# Shaping a nanobody against a DUF433 protein

The target is a DUF433 domain-containing protein, and the sequence used here may be just one domain of it.

Target sequence: MAEDLLALVVADPTVGHGQACIRGTRVPVSVVLDCLADGMSDGEIIAEYPSLTVSGIRAAAAYGARLAREDLVPLRTAP

The site combines helical residues, including D42, G43, I46, A47, V54 and S55, with loops at R23 to R26 and P50 to T53. Loops often leave backbone groups free to hydrogen bond with a partner.

The binder is a nanobody of 118 residues, which starts as: EVQLLESGGGEVQPGGSLRLSCAASGFTLSDYQMHWYRQAPGKQREWVSTIGDDGYTLYAESVKGRFTISRDNAKNTLYLQMSSLRAEDTAVYYCARSGYYDEGIAVWGQGTLVTVKP

Here is the predicted structure of the unmutated complex.
């Protein structure tokens, strides 16, 4: 597993004025978290969003956990 | 030029096995997330399996335990080993490479037909 999953979460200026997205995908973290909440497996999520990887899905979860603890997560801007 | 070329399709009996191959050219296959999809007559194309650039594998529930995705990096080739084949596995099988961002699948192969006959 990647040691710094949060490095995969970036602010994408083309999505909702810089929503947190999974790097390289423009898929918002919120969309991934909604898929997880709906009970979708990693394979089902990747079938819907083929640019996502398993590490990206875990990164979305890690980001949500940081927000739930009310920690600030500085994001880099997506290219 | 980036291309994917499938082979290995054919006719088999129920319970039989086939191994599909997908030769990649114009890029290094192990640098990308790769997939198999299939399309049965009159149906939408459906996801079958994925192998990540780190080697992680995922399968649709309908094929789990019967199909195995793999690759040979030296040959730049993706494989799908199919066993315990059933009539509902009859389809054209496509290999595919993920794109970036909202591109979904960036590269499709031409497809190879698998027919499971009684």
């Amino acid at each position: 597993m990647a040691e710094d999953l949060l490095a995969l979460v970036v602010a994408d200026p083309t999505v909702g004025h810089g929503q947190a997205c999974i790097r390289g995908t423009r898929v918002p973290v919120s969309v991934v978290l909604d898929c997880l909440a709906d009970g979708m497996s990693d394979g089902e999520i990747i079938a819907e969003y083929p640019s996502l990887t398993v590490s990206g899905i875990r990164a979305a979860a890690a980001y949500g956990a940081r927000l739930a603890r009310e920690d600030l997560v500085p994001l880099r801007t997506a290219p | 030029e980036v291309q994917l070329l499938e082979s290995g399709g054919g006719e088999v009996q129920p319970g039989g096995s086939l191994r599909l191959s997908c030769a990649a050219s114009g890029f290094t296959l192990s640098d990308y997330q790769m997939h198999w999809y299939r399309q049965a007559p009159g149906k939408q194309r459906e996801w079958v399996s994925t192998i990540g650039d780190d080697g992680y594998t995922l399968y649709a529930e309908s094929v789990k335990g019967r199909f195995t995705i793999s690759r040979d990096n030296a040959k730049n080739t993706l494989y799908l080993q199919m066993s315990s084949l059933r009539a509902e596995d009859t389809a054209v099988y496509y290999c595919a490479r993920s794109g970036y961002y909202d591109e979904g699948i960036a590269v499709w192969g031409q497809g190879t037909l698998v027919t499971v006959k009684p």

Numbering runs sequentially along each chain and follows no antibody scheme. All structures and binding outcomes here are computed, with no experiment behind them.

At the outset, the binder's Q33 in CDR1 hydrogen bonds to the backbone of target P50 and L52. Its framework W47 and its CDR2 residues Y56 and L58 rest against the helical part of the site, while CDR3 reaches both loops.

## The edge of CDR2 and the CDR3 loop

Does the D54->E variant enhance binding to the target? Yes, it is predicted to. The binder's D54 has no lasting contact with the target, whereas glutamate just reaches target S55. The extra methylene carries the same charge a little farther, though so faint a contact hardly explains the gain. E54 is carried forward.

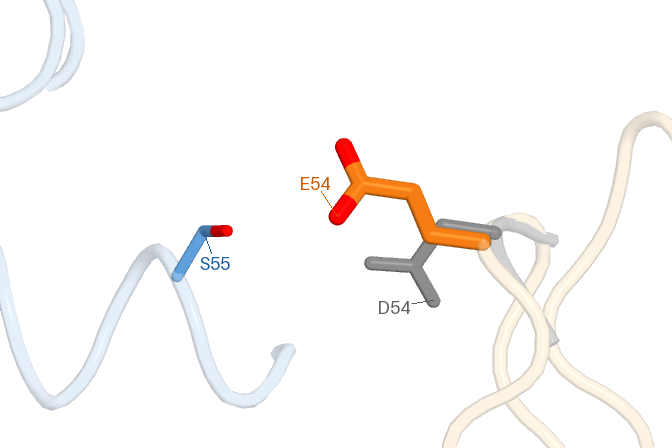
The D54->E change beside target S55, with the old side chain in gray, the new one in orange and target residues in blue. Here and below, any dashes link polar atoms that lie close in one sampled model; the description keeps to bonds found in a majority of the models.

True or false: with S98->L + D102->E, the binder no longer binds as well as the best design so far? True, it is predicted to bind less well. Leucine lies against target P50 but cannot make serine's hydrogen bond to that residue's backbone, although binder H35 picks one up. Glutamate at 102 keeps the charge yet loses the salt bridge to target R26.

Next door, binder Y101 loses its backbone pairing with target G24 and its packing against T25 and R26. Either change could be responsible, and neither is kept.

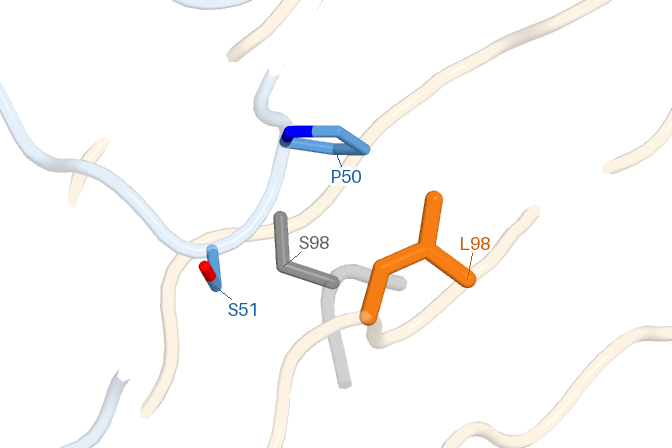
The S98->L change with target P50 and S51.

Compared with the best design so far, has Y100->F + G104->P improved binding? Yes, modelled binding has improved. Phenylalanine at 100 still grazes target G24, while proline at 104 settles against target P50, which glycine only brushed. Binder Y101 trades a hydrogen bond to target S51 for one from its side chain to the G24 backbone.

Proline adds nonpolar surface and may stiffen CDR3, but its effect cannot be separated from that of removing the hydroxyl at 100. Both changes stay.

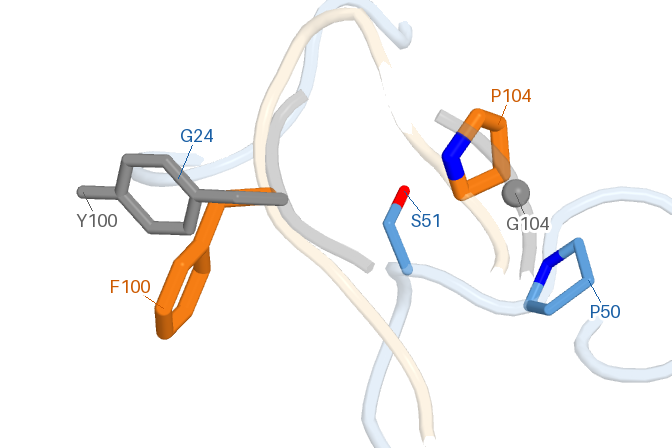
The Y100->F + G104->P changes with target G24, P50 and S51.

Does Y101->S enhance binding? No, it reduces predicted binding. Serine preserves the backbone pairing with target G24 and still touches T25 and R26. However, tyrosine's packing against G24 and its side-chain hydrogen bond there are gone. Both residues carry a hydroxyl, so the likely difference is the reach and surface of the ring. Y101 remains.

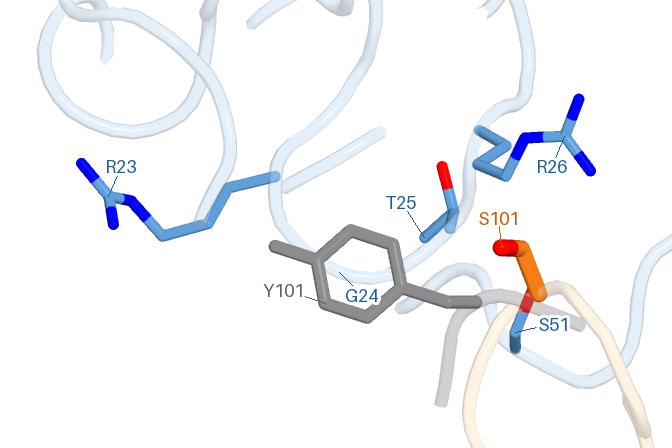
The Y101->S change with target R23 to R26 and S51.

Is it true that with E54->Y the binder falls short of the best design so far? It is, as computed binding is weaker. The light touch on target S55 disappears, and the ring finds no stable partner. A larger side chain apparently offers little without a surface to lie on, so E54 stays.

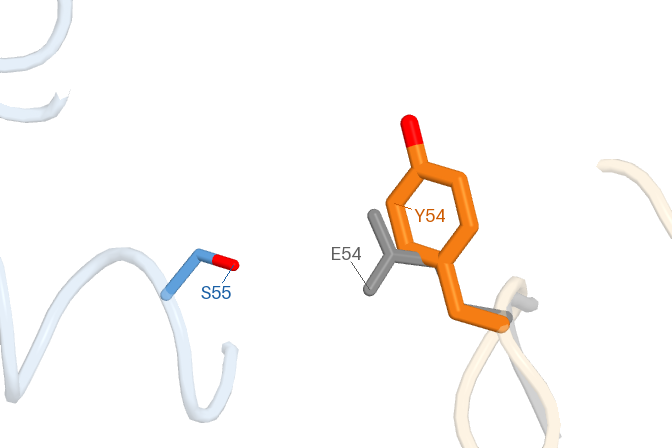
The E54->Y change near target S55.

Set against the best design so far, does the Y101-adjacent change F100->D improve binding? No, predicted binding declines sharply. Aspartate skims target G24 and S51, so the position's own contacts remain slight. The clearer loss is at binder Y101, whose side chain neither packs against G24 nor hydrogen bonds to it any longer. Position 100 may help to orient its neighbour, and phenylalanine is retained.

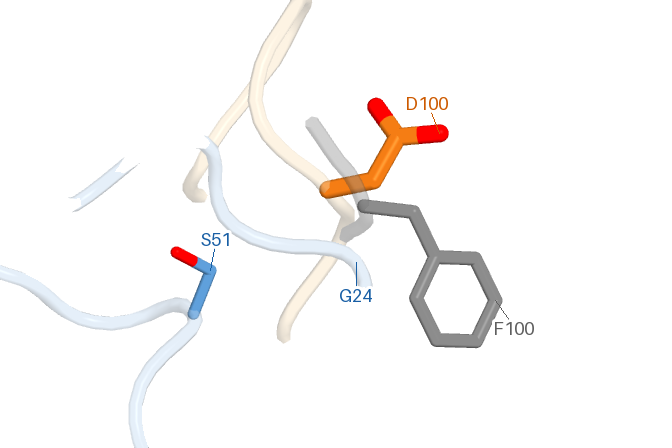
The F100->D change with target G24 and S51.

## Contacts across the three CDRs

Does L58->N + Y101->T strengthen binding? No, expected binding is far weaker, and the binder can no longer be placed reliably on the target. In the best design so far, L58 covers target D42 and G43, and Y101 lies along target G24 to R26. Removing nonpolar surface from two separate patches plausibly costs too much, though the share of each is unknown. Both changes are dropped.

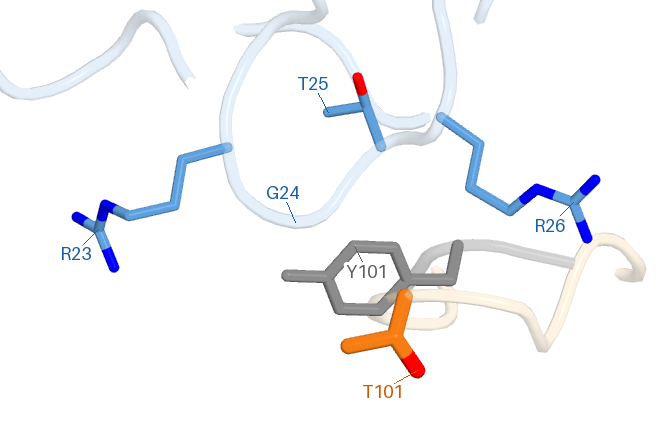
The Y101->T change with target R23 to R26.

True or false: D102->Q leaves the binder weaker than the best design so far? True, and by a large predicted margin. The salt bridge to target R26 dwindles to a glancing contact, and binder Y101 loses its side-chain hydrogen bond to target G24.

Glutamine is both neutral and longer than aspartate. Since glutamate also loses the bridge in the earlier paired variant, length may matter alongside charge. D102 stays.

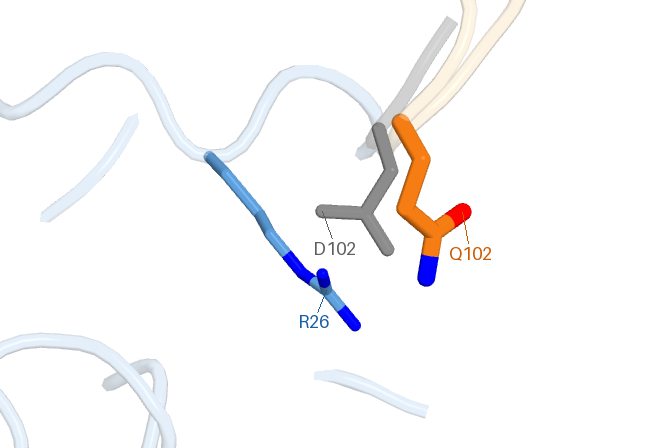
The D102->Q change beside target R26.

Has Q33->G + Y56->H improved on the best design so far? No, modelled binding has declined steeply, with no trustworthy arrangement of the complex. Binder Q33 had been hydrogen bonding to the backbone of target P50 and L52 and leaning on T53, while binder Y56 held target V54 through packing and a hydrogen bond to its backbone. Glycine has no side chain to offer, and histidine is shorter than tyrosine. Either loss could explain the result, and neither change is adopted.

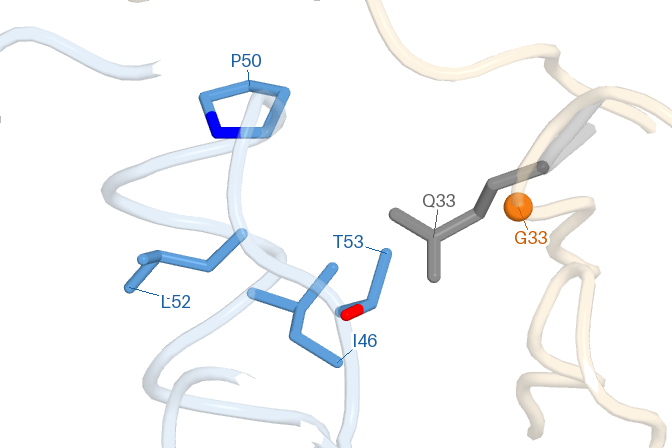
The Q33->G change with target I46, P50, L52 and T53.

## Around the target's P50 loop

Does P104->F enhance binding? No, it lowers computed binding. Phenylalanine touches target Y49 as well as P50, but binder Q33 loses its contact with target T53. The added surface may not make up for proline's compact fit or its restraint on the backbone. P104 is kept.

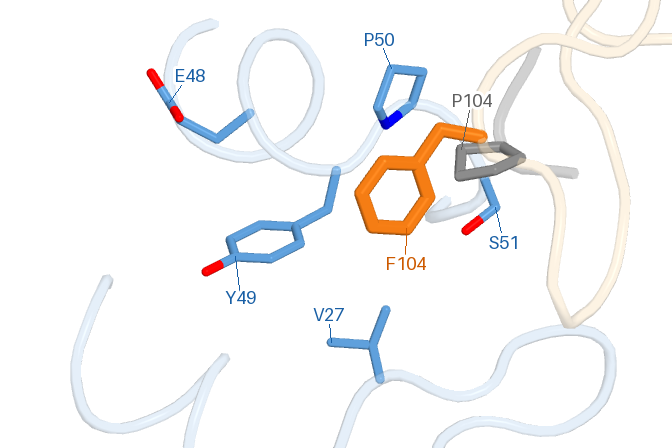
The P104->F change with target V27 and E48 to S51.

Is it true that with S98->R the binder no longer matches the best design so far? No, it is predicted to bind better. Serine's hydrogen bond to the backbone of target P50 gives way to one from arginine to the backbone of S51, and the long side chain lies against S51 and T53. Meanwhile, binder H35 takes over the bond to P50.

The target loop is now held at more points, which probably accounts for the gain. Arginine needs no acidic partner to be useful, since backbone carbonyls readily accept its hydrogen bonds. R98 is carried forward.

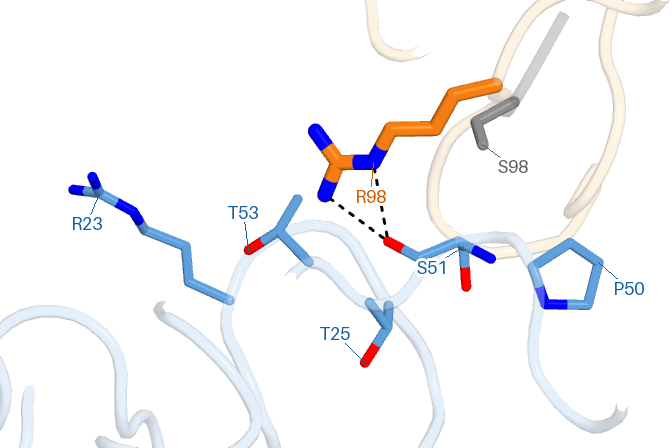
The S98->R change with target R23, T25, P50, S51 and T53.

Compared with the best design so far, does the T50->V version bind better? No, predicted binding is on a par. Replacing a hydroxyl with a methyl in CDR2 firms up a marginal contact with target I46, and binder Y56 gains contact with target T53. Valine is a natural partner for isoleucine, yet the added packing brings no clear benefit. The binder keeps T50.

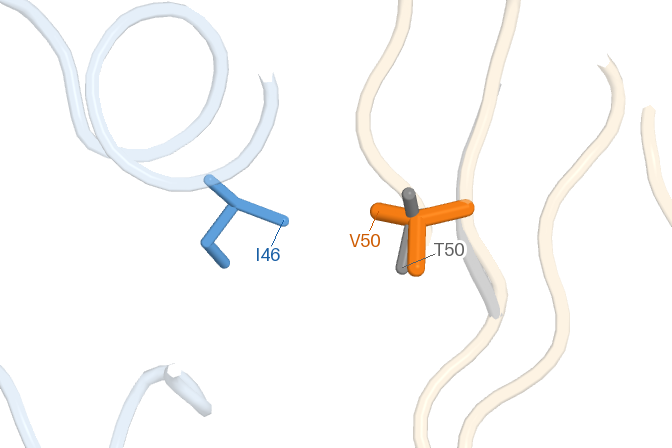
The T50->V change beside target I46.

Does H35->I enhance binding? No, it greatly reduces predicted binding and leaves the binder's position uncertain. Histidine both rests against target P50 and hydrogen bonds to its backbone. Isoleucine's side chain cannot make that bond, and its branched shape may fit poorly where a flat ring sat. H35 remains.

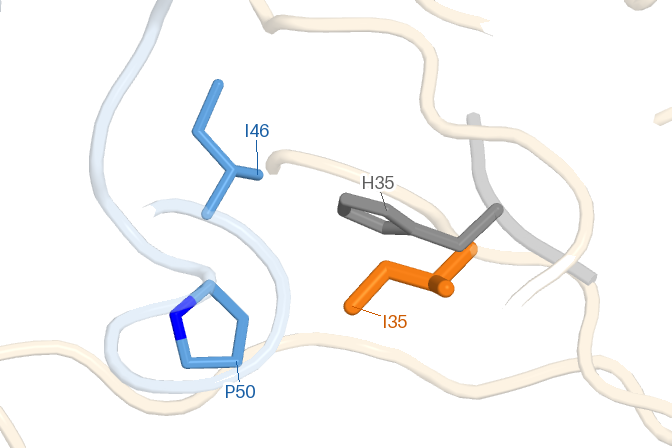
The H35->I change with target I46 and P50.

True or false: with Q33->N + Y56->E, the binder falls behind the best design so far? True, it is expected to bind far less well, and no dependable complex emerges. Asparagine keeps the amide but may be too short to bridge the backbone of target P50 and L52. Glutamate puts a charge where a ring covered target V54. The two effects cannot be told apart, and both changes are discarded.

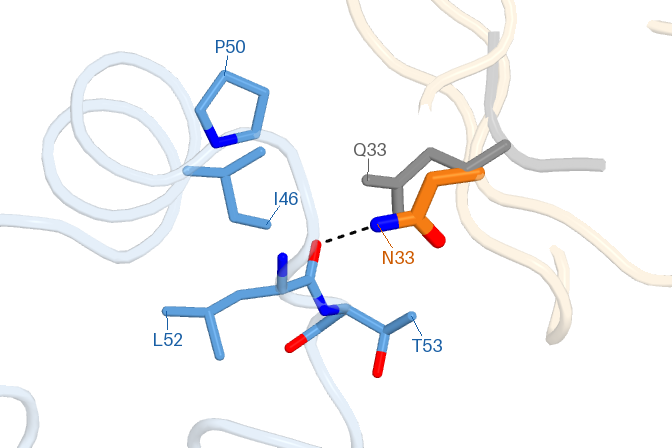
The Q33->N change with target I46, P50, L52 and T53.

Has P104->L improved binding over the best design so far? No, computed binding has fallen a long way. Leucine fails to keep hold of target P50, and binder Y101 loses its packing against target T25 and R26. With phenylalanine also falling short here, hydrophobicity alone seems insufficient, and proline may be shaping the loop. It stays.

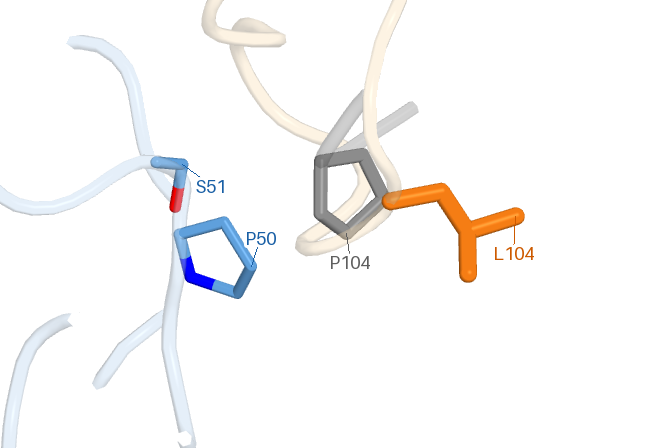
The P104->L change with target P50 and S51.

Does Y56->D enhance binding? No, predicted binding is much weaker. Tyrosine's packing against target V54 and its hydrogen bond to that backbone shrink to a faint touch. Binder L58 gains contact with V54, evidently without compensating. This variant isolates position 56 and suggests that a short, charged side chain is a poor match for the nonpolar valine. Y56 is retained.

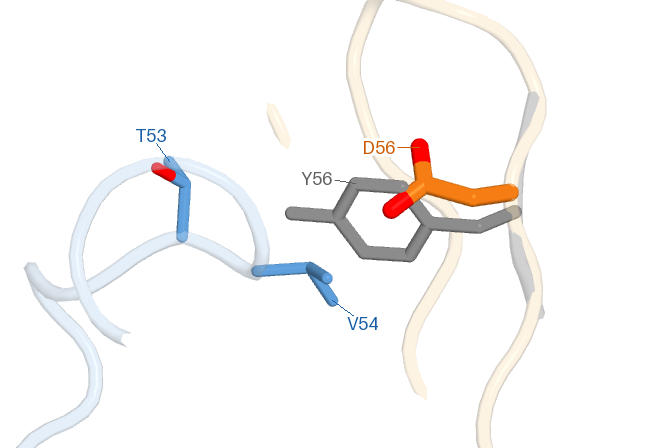
The Y56->D change with target T53 and V54.

## The interface as a whole

The best design overall carries D54->E + S98->R + Y100->F + G104->P. It is predicted to bind far better than the starting nanobody, with a confidently modelled interface.

Final sequence: EVQLLESGGGEVQPGGSLRLSCAASGFTLSDYQMHWYRQAPGKQREWVSTIGDEGYTLYAESVKGRFTISRDNAKNTLYLQMSSLRAEDTAVYYCARRGFYDEPIAVWGQGTLVTVKP

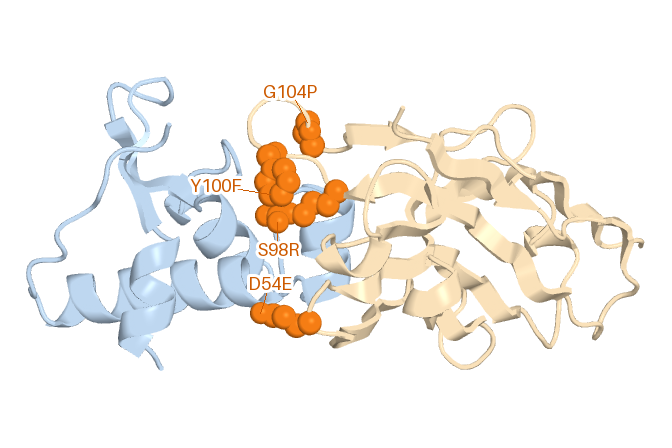
The whole final complex, with the target in pale blue, the binder in pale orange and the side chains that differ from the start as orange spheres.

The predictions favor a binder that hydrogen bonds to the target's backbone from P50 to L52, using glutamine at 33, histidine at 35 and arginine at 98. Binder P104 and I105 add nonpolar packing against target P50.

At the target's G24 to R26 stretch, they favor tyrosine at 101, which in the final design also touches target P79. It is flanked by phenylalanine at 100 and by aspartate at 102 for the salt bridge to R26. Over the helical surface, binder W47, Y56 and L58 supply aromatic and aliphatic packing, although W47 is never varied. Glutamate is preferred at the binder's peripheral position 54, while its position 50 accepts threonine or valine.

The predictions argue against aspartate in place of the rings at 100 or 56, a small residue at 101, glutamine at 102, isoleucine at 35, and bulky hydrophobic residues at 104. Shortening Q33 also looks risky, though that evidence comes only from paired changes.